# Mutating a minibinder against a bacterial prophage protein

The target, a bacterial prophage protein: MKSIELTPLQPKRNQLAAVACKIFGHKYRLTKRYQSHLKEFECTHCKKQYTLDGYGHYTPLTPKMRRINEVYENFYITKMSRTS

The starting minibinder: DLKKRKMKKLLEEMVNIAVSFINREGYPDAEKYKNEFKSIAKDLVKDDDDDEESLSELKSFVKLLESIVPEDPDALAEINSLWDRLLDVFFNN

Co-folded model of the target and the binder:
């Protein structure tokens, strides 16, 4: 009886990490810092990616959010090249 | 679909304010930024989900546009007024 079946709930370790994050929150690790001081993060447990929104809250780093960060960075660089 | 049209129009008005500032100040690539901003605005209203992620994405885009005009209080006030109207459309019903 002490067999593989004692771990049917364990094979979904990514799912367990996601549940733990839902209960205890995410632990963020910085993965990218833009020259414009925008930041992107990864949760060290569930590996989901995040960024900060306009109010400073962590939000999922969706393709739309990454695109917003990159365009912000491009204009920041444009502005700094002109004004410096 | 009326909601999406209203939101897109409001976002495009904000984009026009930011692009007008870019042109007025003589920054390069104004047409590139205009096209990029309009494309992002279209994608932001494509899914009419009234969830926290959609609102967060809209807010971040508006903050991007505000960052373009930080020394222009009239432009900033206009964008903020449009944002308030967008919120009304987003949460209508």
């Amino acid at each position: 009886m002490k067999s593989i079946e004692l771990t049917p709930l364990q094979p979904k370790r990514n799912q367990l990490a996601a549940v733990a994050c839902k209960i205890f929150g995410h632990k963020y690790r910085l993965t990218k810092r833009y020259q414009s001081h925008l930041k992107e993060f990864e949760c060290t447990h569930c590996k989901k990616q995040y960024t900060l929104d306009g109010y400073g809250h962590y939000t999922p780093l969706t393709p739309k959010m990454r695109r917003i960060n990159e365009v912000y960075e491009n204009f920041y660089i444009t502005k700094m090249s002109r004004t410096s | 679909d009326l909601k999406k049209r209203k939101m897109k129009k409001l976002l495009e008005e904000m984009v026009n304010i930011a692009v007008s500032f870019i042109n007025r100040e003589g920054y390069p690539d104004a047409e590139k930024y205009k096209n990029e901003f309009k494309s992002i605005a279209k994608d932001l209203v494509k899914d009419d989900d009234d969830d926290e992620e959609s609102l967060s994405e809209l807010k971040s885009f508006v903050k991007l546009l505000e960052s373009i005009v930080p020394e222009d209080p009239d432009a900033l006030a206009e964008i903020n007024s449009l944002w308030d109207r967008l919120l009304d459309v987003f949460f209508n019903n």

All structures and binding effects were predicted from computer models, not measured.

Variant 1. The starting design, the first baseline, received G to E at position 26, S to M at 60 and I to F at 68. G26 had hydrogen-bonded through its backbone to target R82, S60 had touched target M65, and I68 had rested on target F75. Set against the baseline, the variant was a weaker predicted binder. M60 reached target D53, M65 and I68, but E26 only grazed R82 and binder I22 left F75. The added bulk may have shifted the fit.

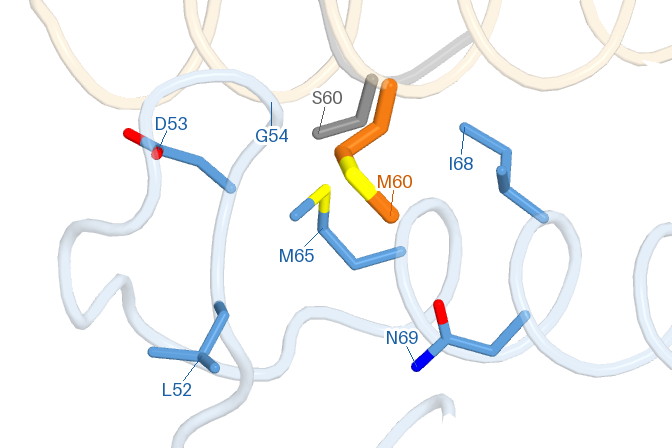
S to M at position 60 near target D53, M65 and I68, with the old side chain gray, the new one orange and target residues blue. Each close-up shows one of several predicted models, with close polar atoms joined by dashes; the description keeps to bonds found in a majority of the models.

Variant 2. The mutations were E to F at position 36 and I to D at 40. E36 had formed a salt bridge with target R67 and touched V71, while I40 had covered target R67, I68 and V71. With these adopted, the target was predicted to be held far more weakly. D40 paired with R67, but binder S39 and D43 lost their bonds to it. Although F36 touched target I68 and V71, a charge beside that greasy patch was probably costly.

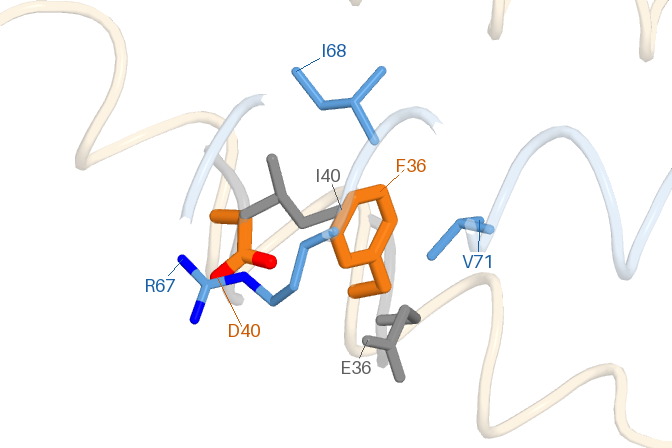
E to F at position 36 and I to D at 40, with target R67, I68 and V71.

Variant 3. This variant carried E to D at position 36, the partner of target R67 and V71, and W to S at 83, which had no steady contact. Built from the baseline, it was the stronger binder in the model. D36 kept V71 without a salt bridge in this structure, S83 stayed off the target, and binder S56 settled against target T59. These contacts did not readily explain the gain. Both mutations entered the baseline.

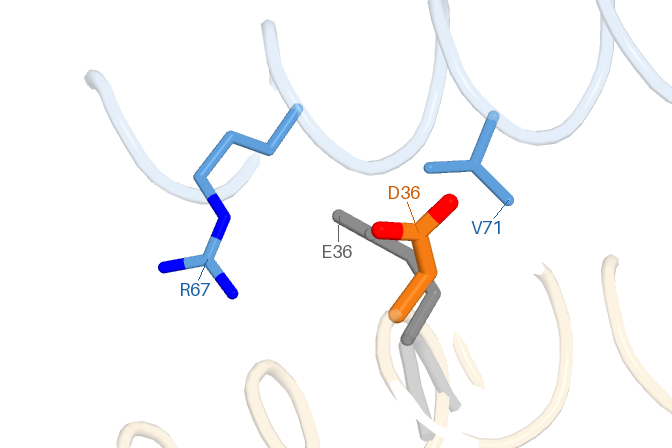
E to D at position 36, with target R67 and V71.

Variant 4. The mutations were Y to L at position 27, D to N at 43 and S to F at 67. On the target, Y27 had spanned F75, T78, K79 and R82, D43 had paired with R67 and touched K64, and S67 had met Y72. The model indicated essentially unaltered binding. L27 kept only F75 and R82, and N43 lost the salt bridge, while F67 spread over target Y72, F75 and Y76. Gains and losses may have cancelled, and the baseline stayed.

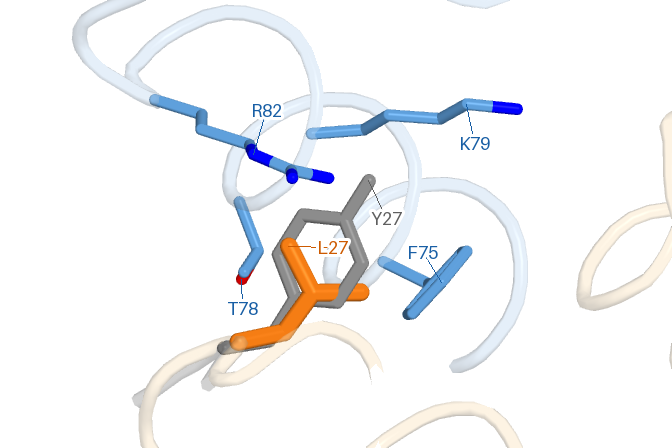
Y to L at position 27, with target F75, T78, K79 and R82.

Variant 5. Helix 3 received K to R at position 59, F to L at 61 and I to V at 68. The old residues had leaned on target Y55, I68 and F75, respectively. This binder was expected to bind more avidly than the baseline. R59 kept Y55 and added a salt bridge to target D53 and a hydrogen bond to target H57, as arginine's broad charged tip allows. L61 nearly left the target, V68 kept F75, and binder S60 bonded to the backbone of target G54. The smaller side chains may have helped seat the helix, though no mutation was tested alone. All three were carried forward.

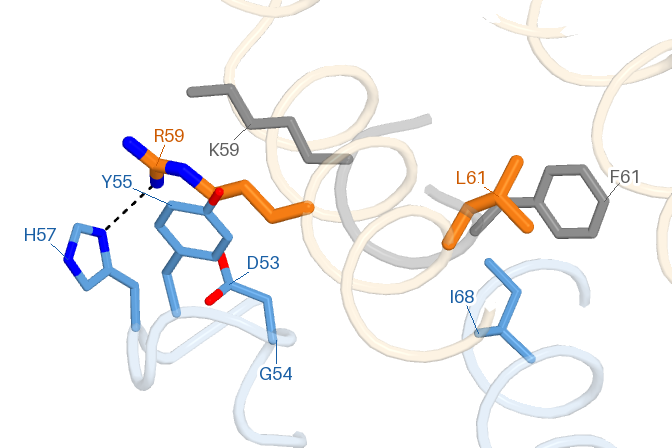
K to R at position 59 and F to L at 61, with target D53, Y55, H57 and I68.

Variant 6. The mutations were I to R at position 22, E to R at 25 and R to H at 59. I22 had touched target F75, the E25 backbone had bonded to target R82, and R59 had engaged target D53, Y55 and H57. In predicted binding, the variant fell far below the baseline. The model could not place it reliably, so its contacts were unknown. New positive charges near target R82 may have been unwelcome.

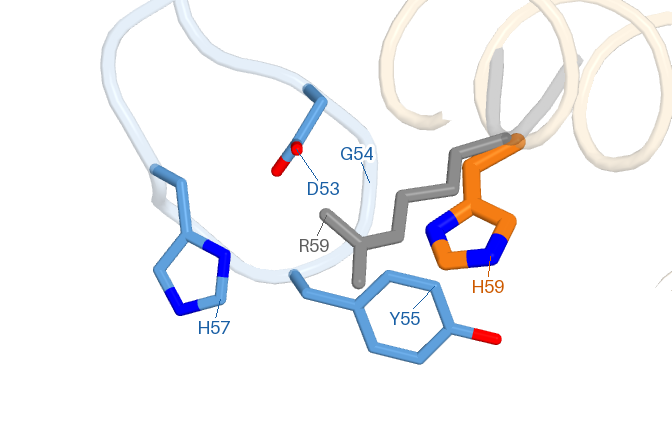
R to H at position 59, with target D53, Y55 and H57.

Variant 7. Here R to H at position 59 joined Y to N at 33 and S to R at 56. Y33 had lain against target N74, F75 and T78, hydrogen-bonding to T78 and the backbone of the other two. S56 had bonded to target D53 and T59, beside R59. Compared with the baseline, this was a much weaker predicted binder. N33 kept F75 and T78 but lost the backbone bonds, and H59 held only target Y55. R56 took over the salt bridge to D53, apparently too little to compensate.

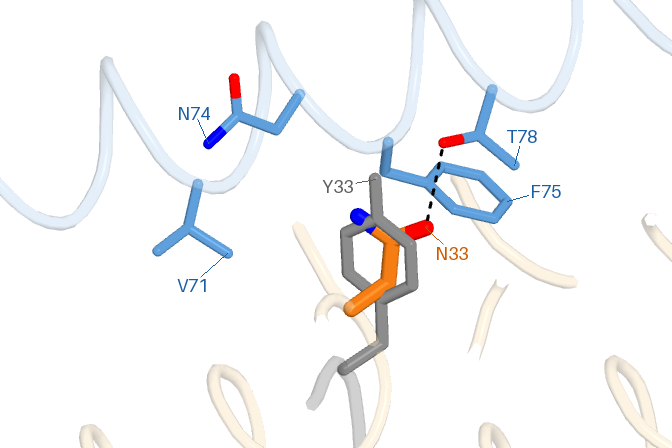
Y to N at position 33, with target N74, F75 and T78.

Variant 8. The mutations were D to S at position 50, which had no steady contact, and S to A at 67, which had touched target Y72 and bonded through the backbone to target K79. With both in place, the modelled hold on the target was about equally tight. A67 preserved both interactions, suggesting that the serine hydroxyl was dispensable. Neither mutation was kept.

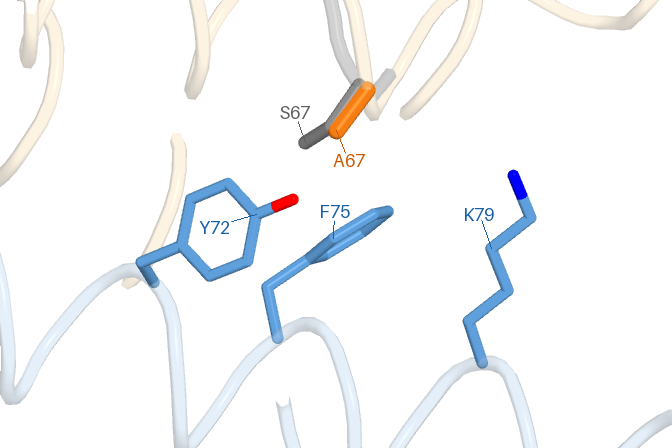
S to A at position 67, with target Y72, F75 and K79.

Variant 9. Helix 3 received E to D at position 52, K to E at 63 and L to N at 64. E52 had no steady partner, K63 had touched target G54, and L64 had nestled against target V71 and Y72. The resulting variant was computed to be by far the weaker binder. No dependable pose emerged. A polar asparagine facing that hydrophobic surface was a plausible cause, as was an acid near target D53.

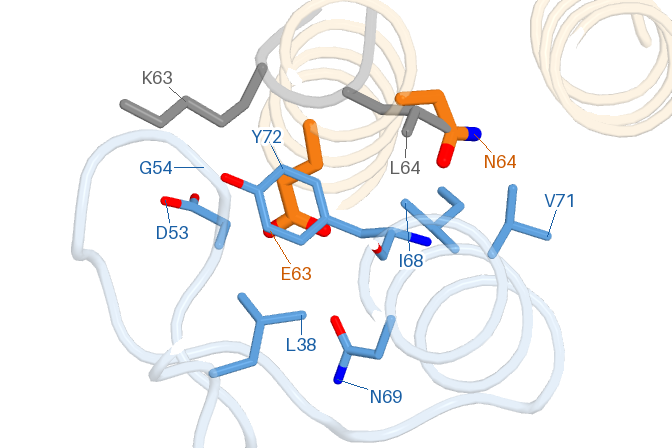
K to E at position 63 and L to N at 64, laid onto the baseline's pose, with target D53, G54, V71 and Y72.

Variant 10. The mutations were D to L at position 36, E to F at 57 and V to L at 68. In the current baseline, D36 had paired with target R67 and touched V71, E57 had lain along target K64 and M65, and V68 had met target F75. The model returned severely impaired binding. F57 added target I68 and L68 kept F75, but L36 lost its salt bridge and binder D47 lost another to K64. Removing acids beside this basic stretch probably outweighed the extra packing.

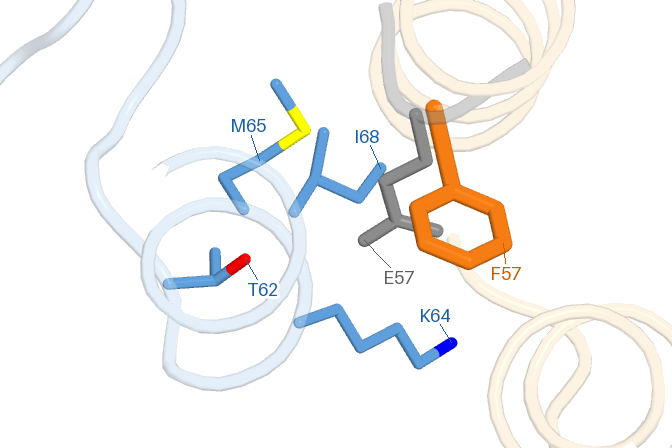
E to F at position 57, with target K64, M65 and I68.

Variant 11. This variant combined Y to I at position 27, R to F at 59 and S to F at 60. Y27 had covered the target surface from F75 to R82, R59 had paired with target D53, and S60 had bonded to target G54 and touched M65 and I68. It was expected to bind far less avidly than the baseline. I27 kept only F75 and K79, and F59 merely brushed target Y55. F60 packed widely but lost its hydrogen bond, and binder S56 let go of D53. Rings seemed poor substitutes in this polar network.

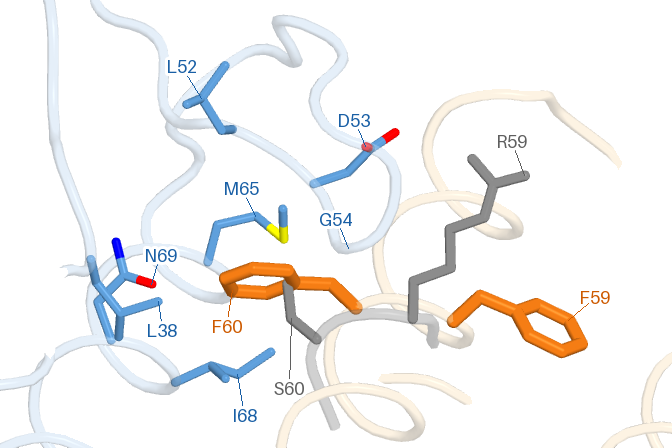
R to F at position 59 and S to F at 60, with target D53, G54, M65 and I68.

Variant 12. The mutations were Y to A at position 33, the partner of target N74, F75 and T78, and R to K at 59, the partner of target D53, Y55 and H57. When binding was modelled, the variant bound much less strongly than the baseline. A33 made no steady contact, and K59 retained only Y55. Since lysine had served in earlier baselines, losing the tyrosine was probably the larger cost.

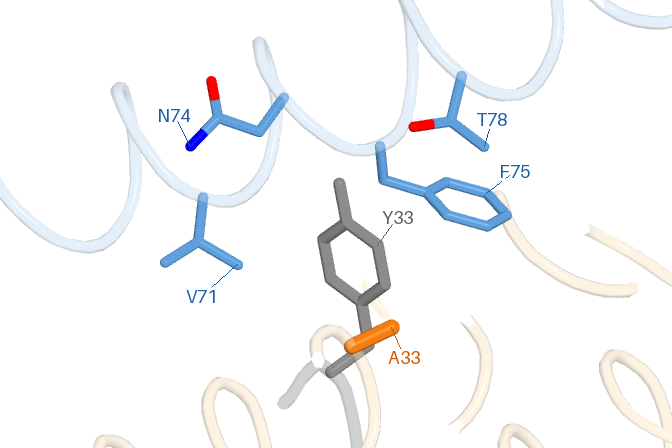
Y to A at position 33, with target N74, F75 and T78.

Variant 13. The mutations were I to W at position 22, which had touched target F75, and S to Y at 67, which had met target Y72 and K79. Against the baseline, this was a far weaker predicted binder. W22 still touched F75, and Y67 added target F75 and Y76, but binder Y27 and Y33 both lost packing against target T78. A ring at 67 had been tolerated in variant 4, so crowding by tryptophan, or by both rings together, seemed likelier.

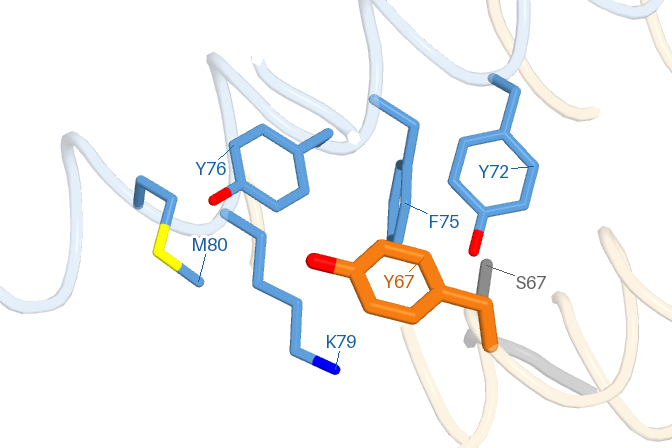
S to Y at position 67, with target Y72, F75, Y76 and K79.

Variant 14. This variant paired Y to F at position 33 with L to D at 64. Y33 had bonded to target N74, F75 and T78, and L64 had covered target V71 and Y72. With these changes, the predicted hold on the target was far weaker. The binder's placement was uncertain. As in variant 9, a polar residue at 64 was suspect, but the missing tyrosine hydroxyl could also have mattered.

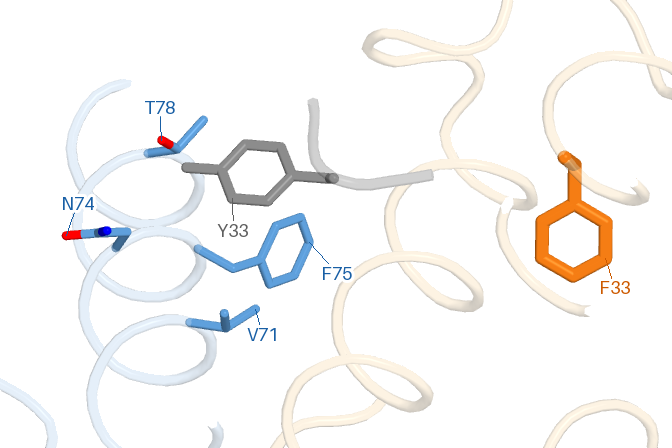
Y to F at position 33, laid onto the baseline's pose, with target N74, F75 and T78.

Variant 15. The mutations were G to P at position 26, which had grazed target R82, and L to Q at 87, which had rested on target Y55. The variant was predicted to be neither clearly stronger nor weaker than its parent. P26 remained peripheral, and Q87 hydrogen-bonded to Y55. Binder R59 lost its salt bridge to target D53, suggesting that this bridge was replaceable. The baseline was retained.

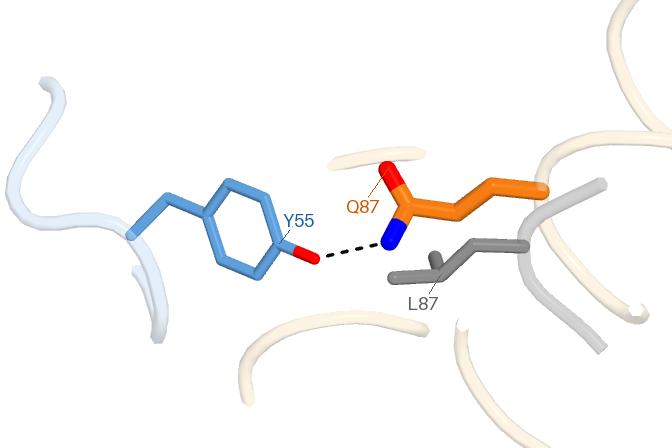
L to Q at position 87, with target Y55.

Variant 16. Helix 2 received Y to H at position 33 and D to E at 36. Y33 had engaged target N74, F75 and T78, and D36 had engaged target R67 and V71. The model showed impaired binding. H33 kept the packing and the T78 hydrogen bond but lost the backbone bonds, while E36 traded R67 for N74. A polar ring may have been a partial stand-in for tyrosine.

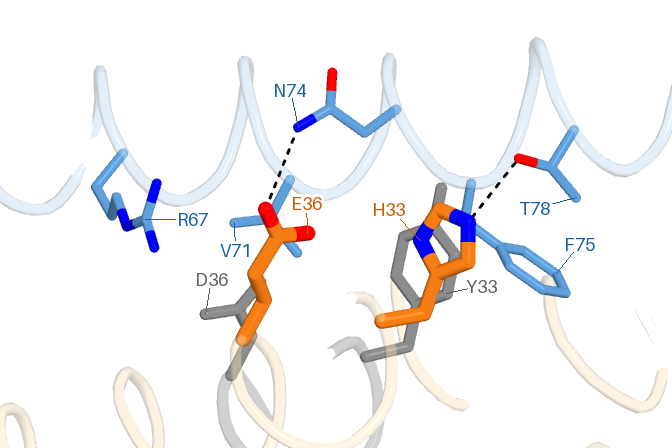
Y to H at position 33 and D to E at 36, with target R67, V71, N74, F75 and T78.

Variant 17. The mutations were Y to L at position 33, K to F at 46 and D to G at 47. Y33 had bonded around target F75, K46 had no steady contact, and D47 had paired with target K64. This binder was expected to bind much less avidly than the baseline. L33 touched only F75, and neither F46 nor G47 held the target. Hydrophobic packing alone apparently could not replace the lost polar bonds.

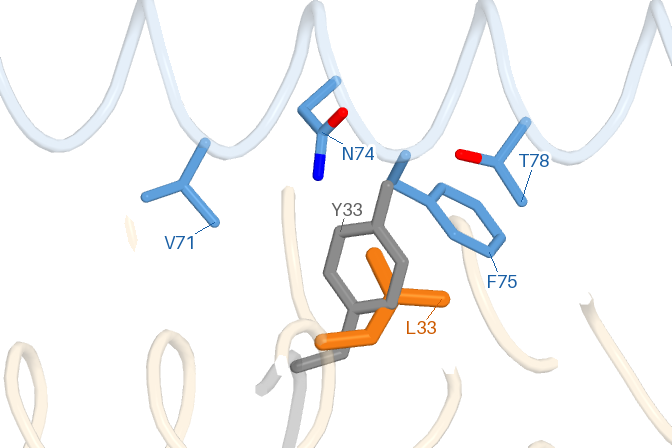
Y to L at position 33, with target N74, F75 and T78.

Variant 18. The mutations were I to E at position 22, I to M at 40 and K to A at 63. On the target, I22 had touched F75, I40 had touched R67 and I68, and K63 had touched G54. Assessed in the model, the variant bound far less strongly than the baseline. M40 and A63 kept their contacts, and M40 added target V71, but E22 disengaged and binder Y27 also left F75. A charge probably disturbed the packing around that ring.

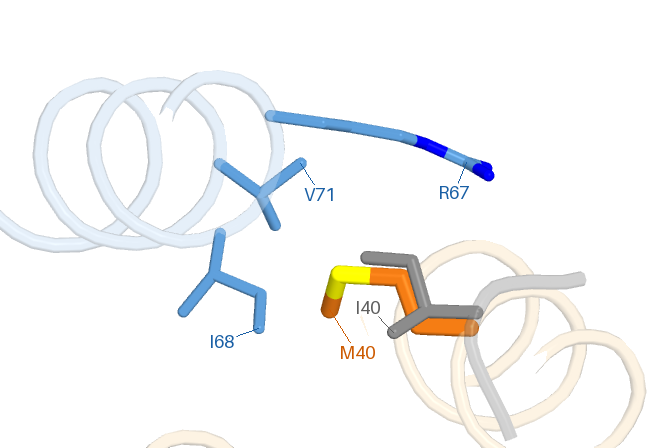
I to M at position 40, with target R67, I68 and V71.

The best design was variant 5, predicted to bind far better than the start. It carried E to D at position 36, K to R at 59, F to L at 61, I to V at 68 and W to S at 83.

Its sequence: DLKKRKMKKLLEEMVNIAVSFINREGYPDAEKYKNDFKSIAKDLVKDDDDDEESLSELRSLVKLLESVVPEDPDALAEINSLSDRLLDVFFNN

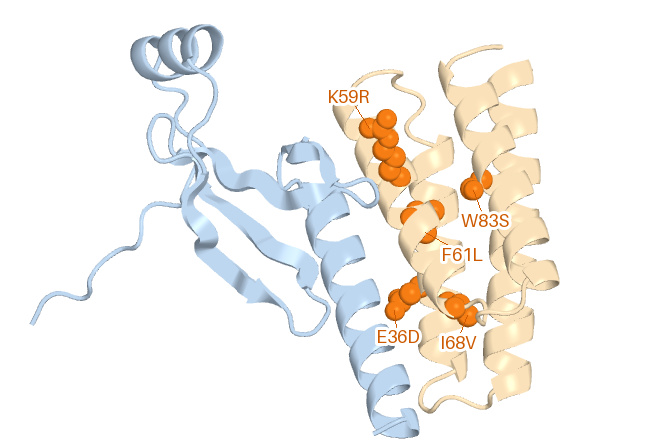
The final complex, with the target pale blue, the binder pale orange and side chains that differ from the start as orange spheres.

Because mutations came in groups, the lessons for single positions remained inferences. The predictions favored a hydrophobic face against target I68, V71, Y72 and F75, supplied by binder I22, Y27, F37, I40, L64 and V68. They favored tyrosine at 33, which both packed and hydrogen-bonded around target N74, F75 and T78. Acids at 36 and 47 suited target R67 and K64, while serines at 56 and 60 and arginine at 59 suited the target's D53 to T59 segment. Positions 26, 50, 67 and 87 appeared more forgiving. The predictions argued against replacing Y33, putting charged or polar residues at 22, 40 or 64, and adding bulk at 22, 60 or 68.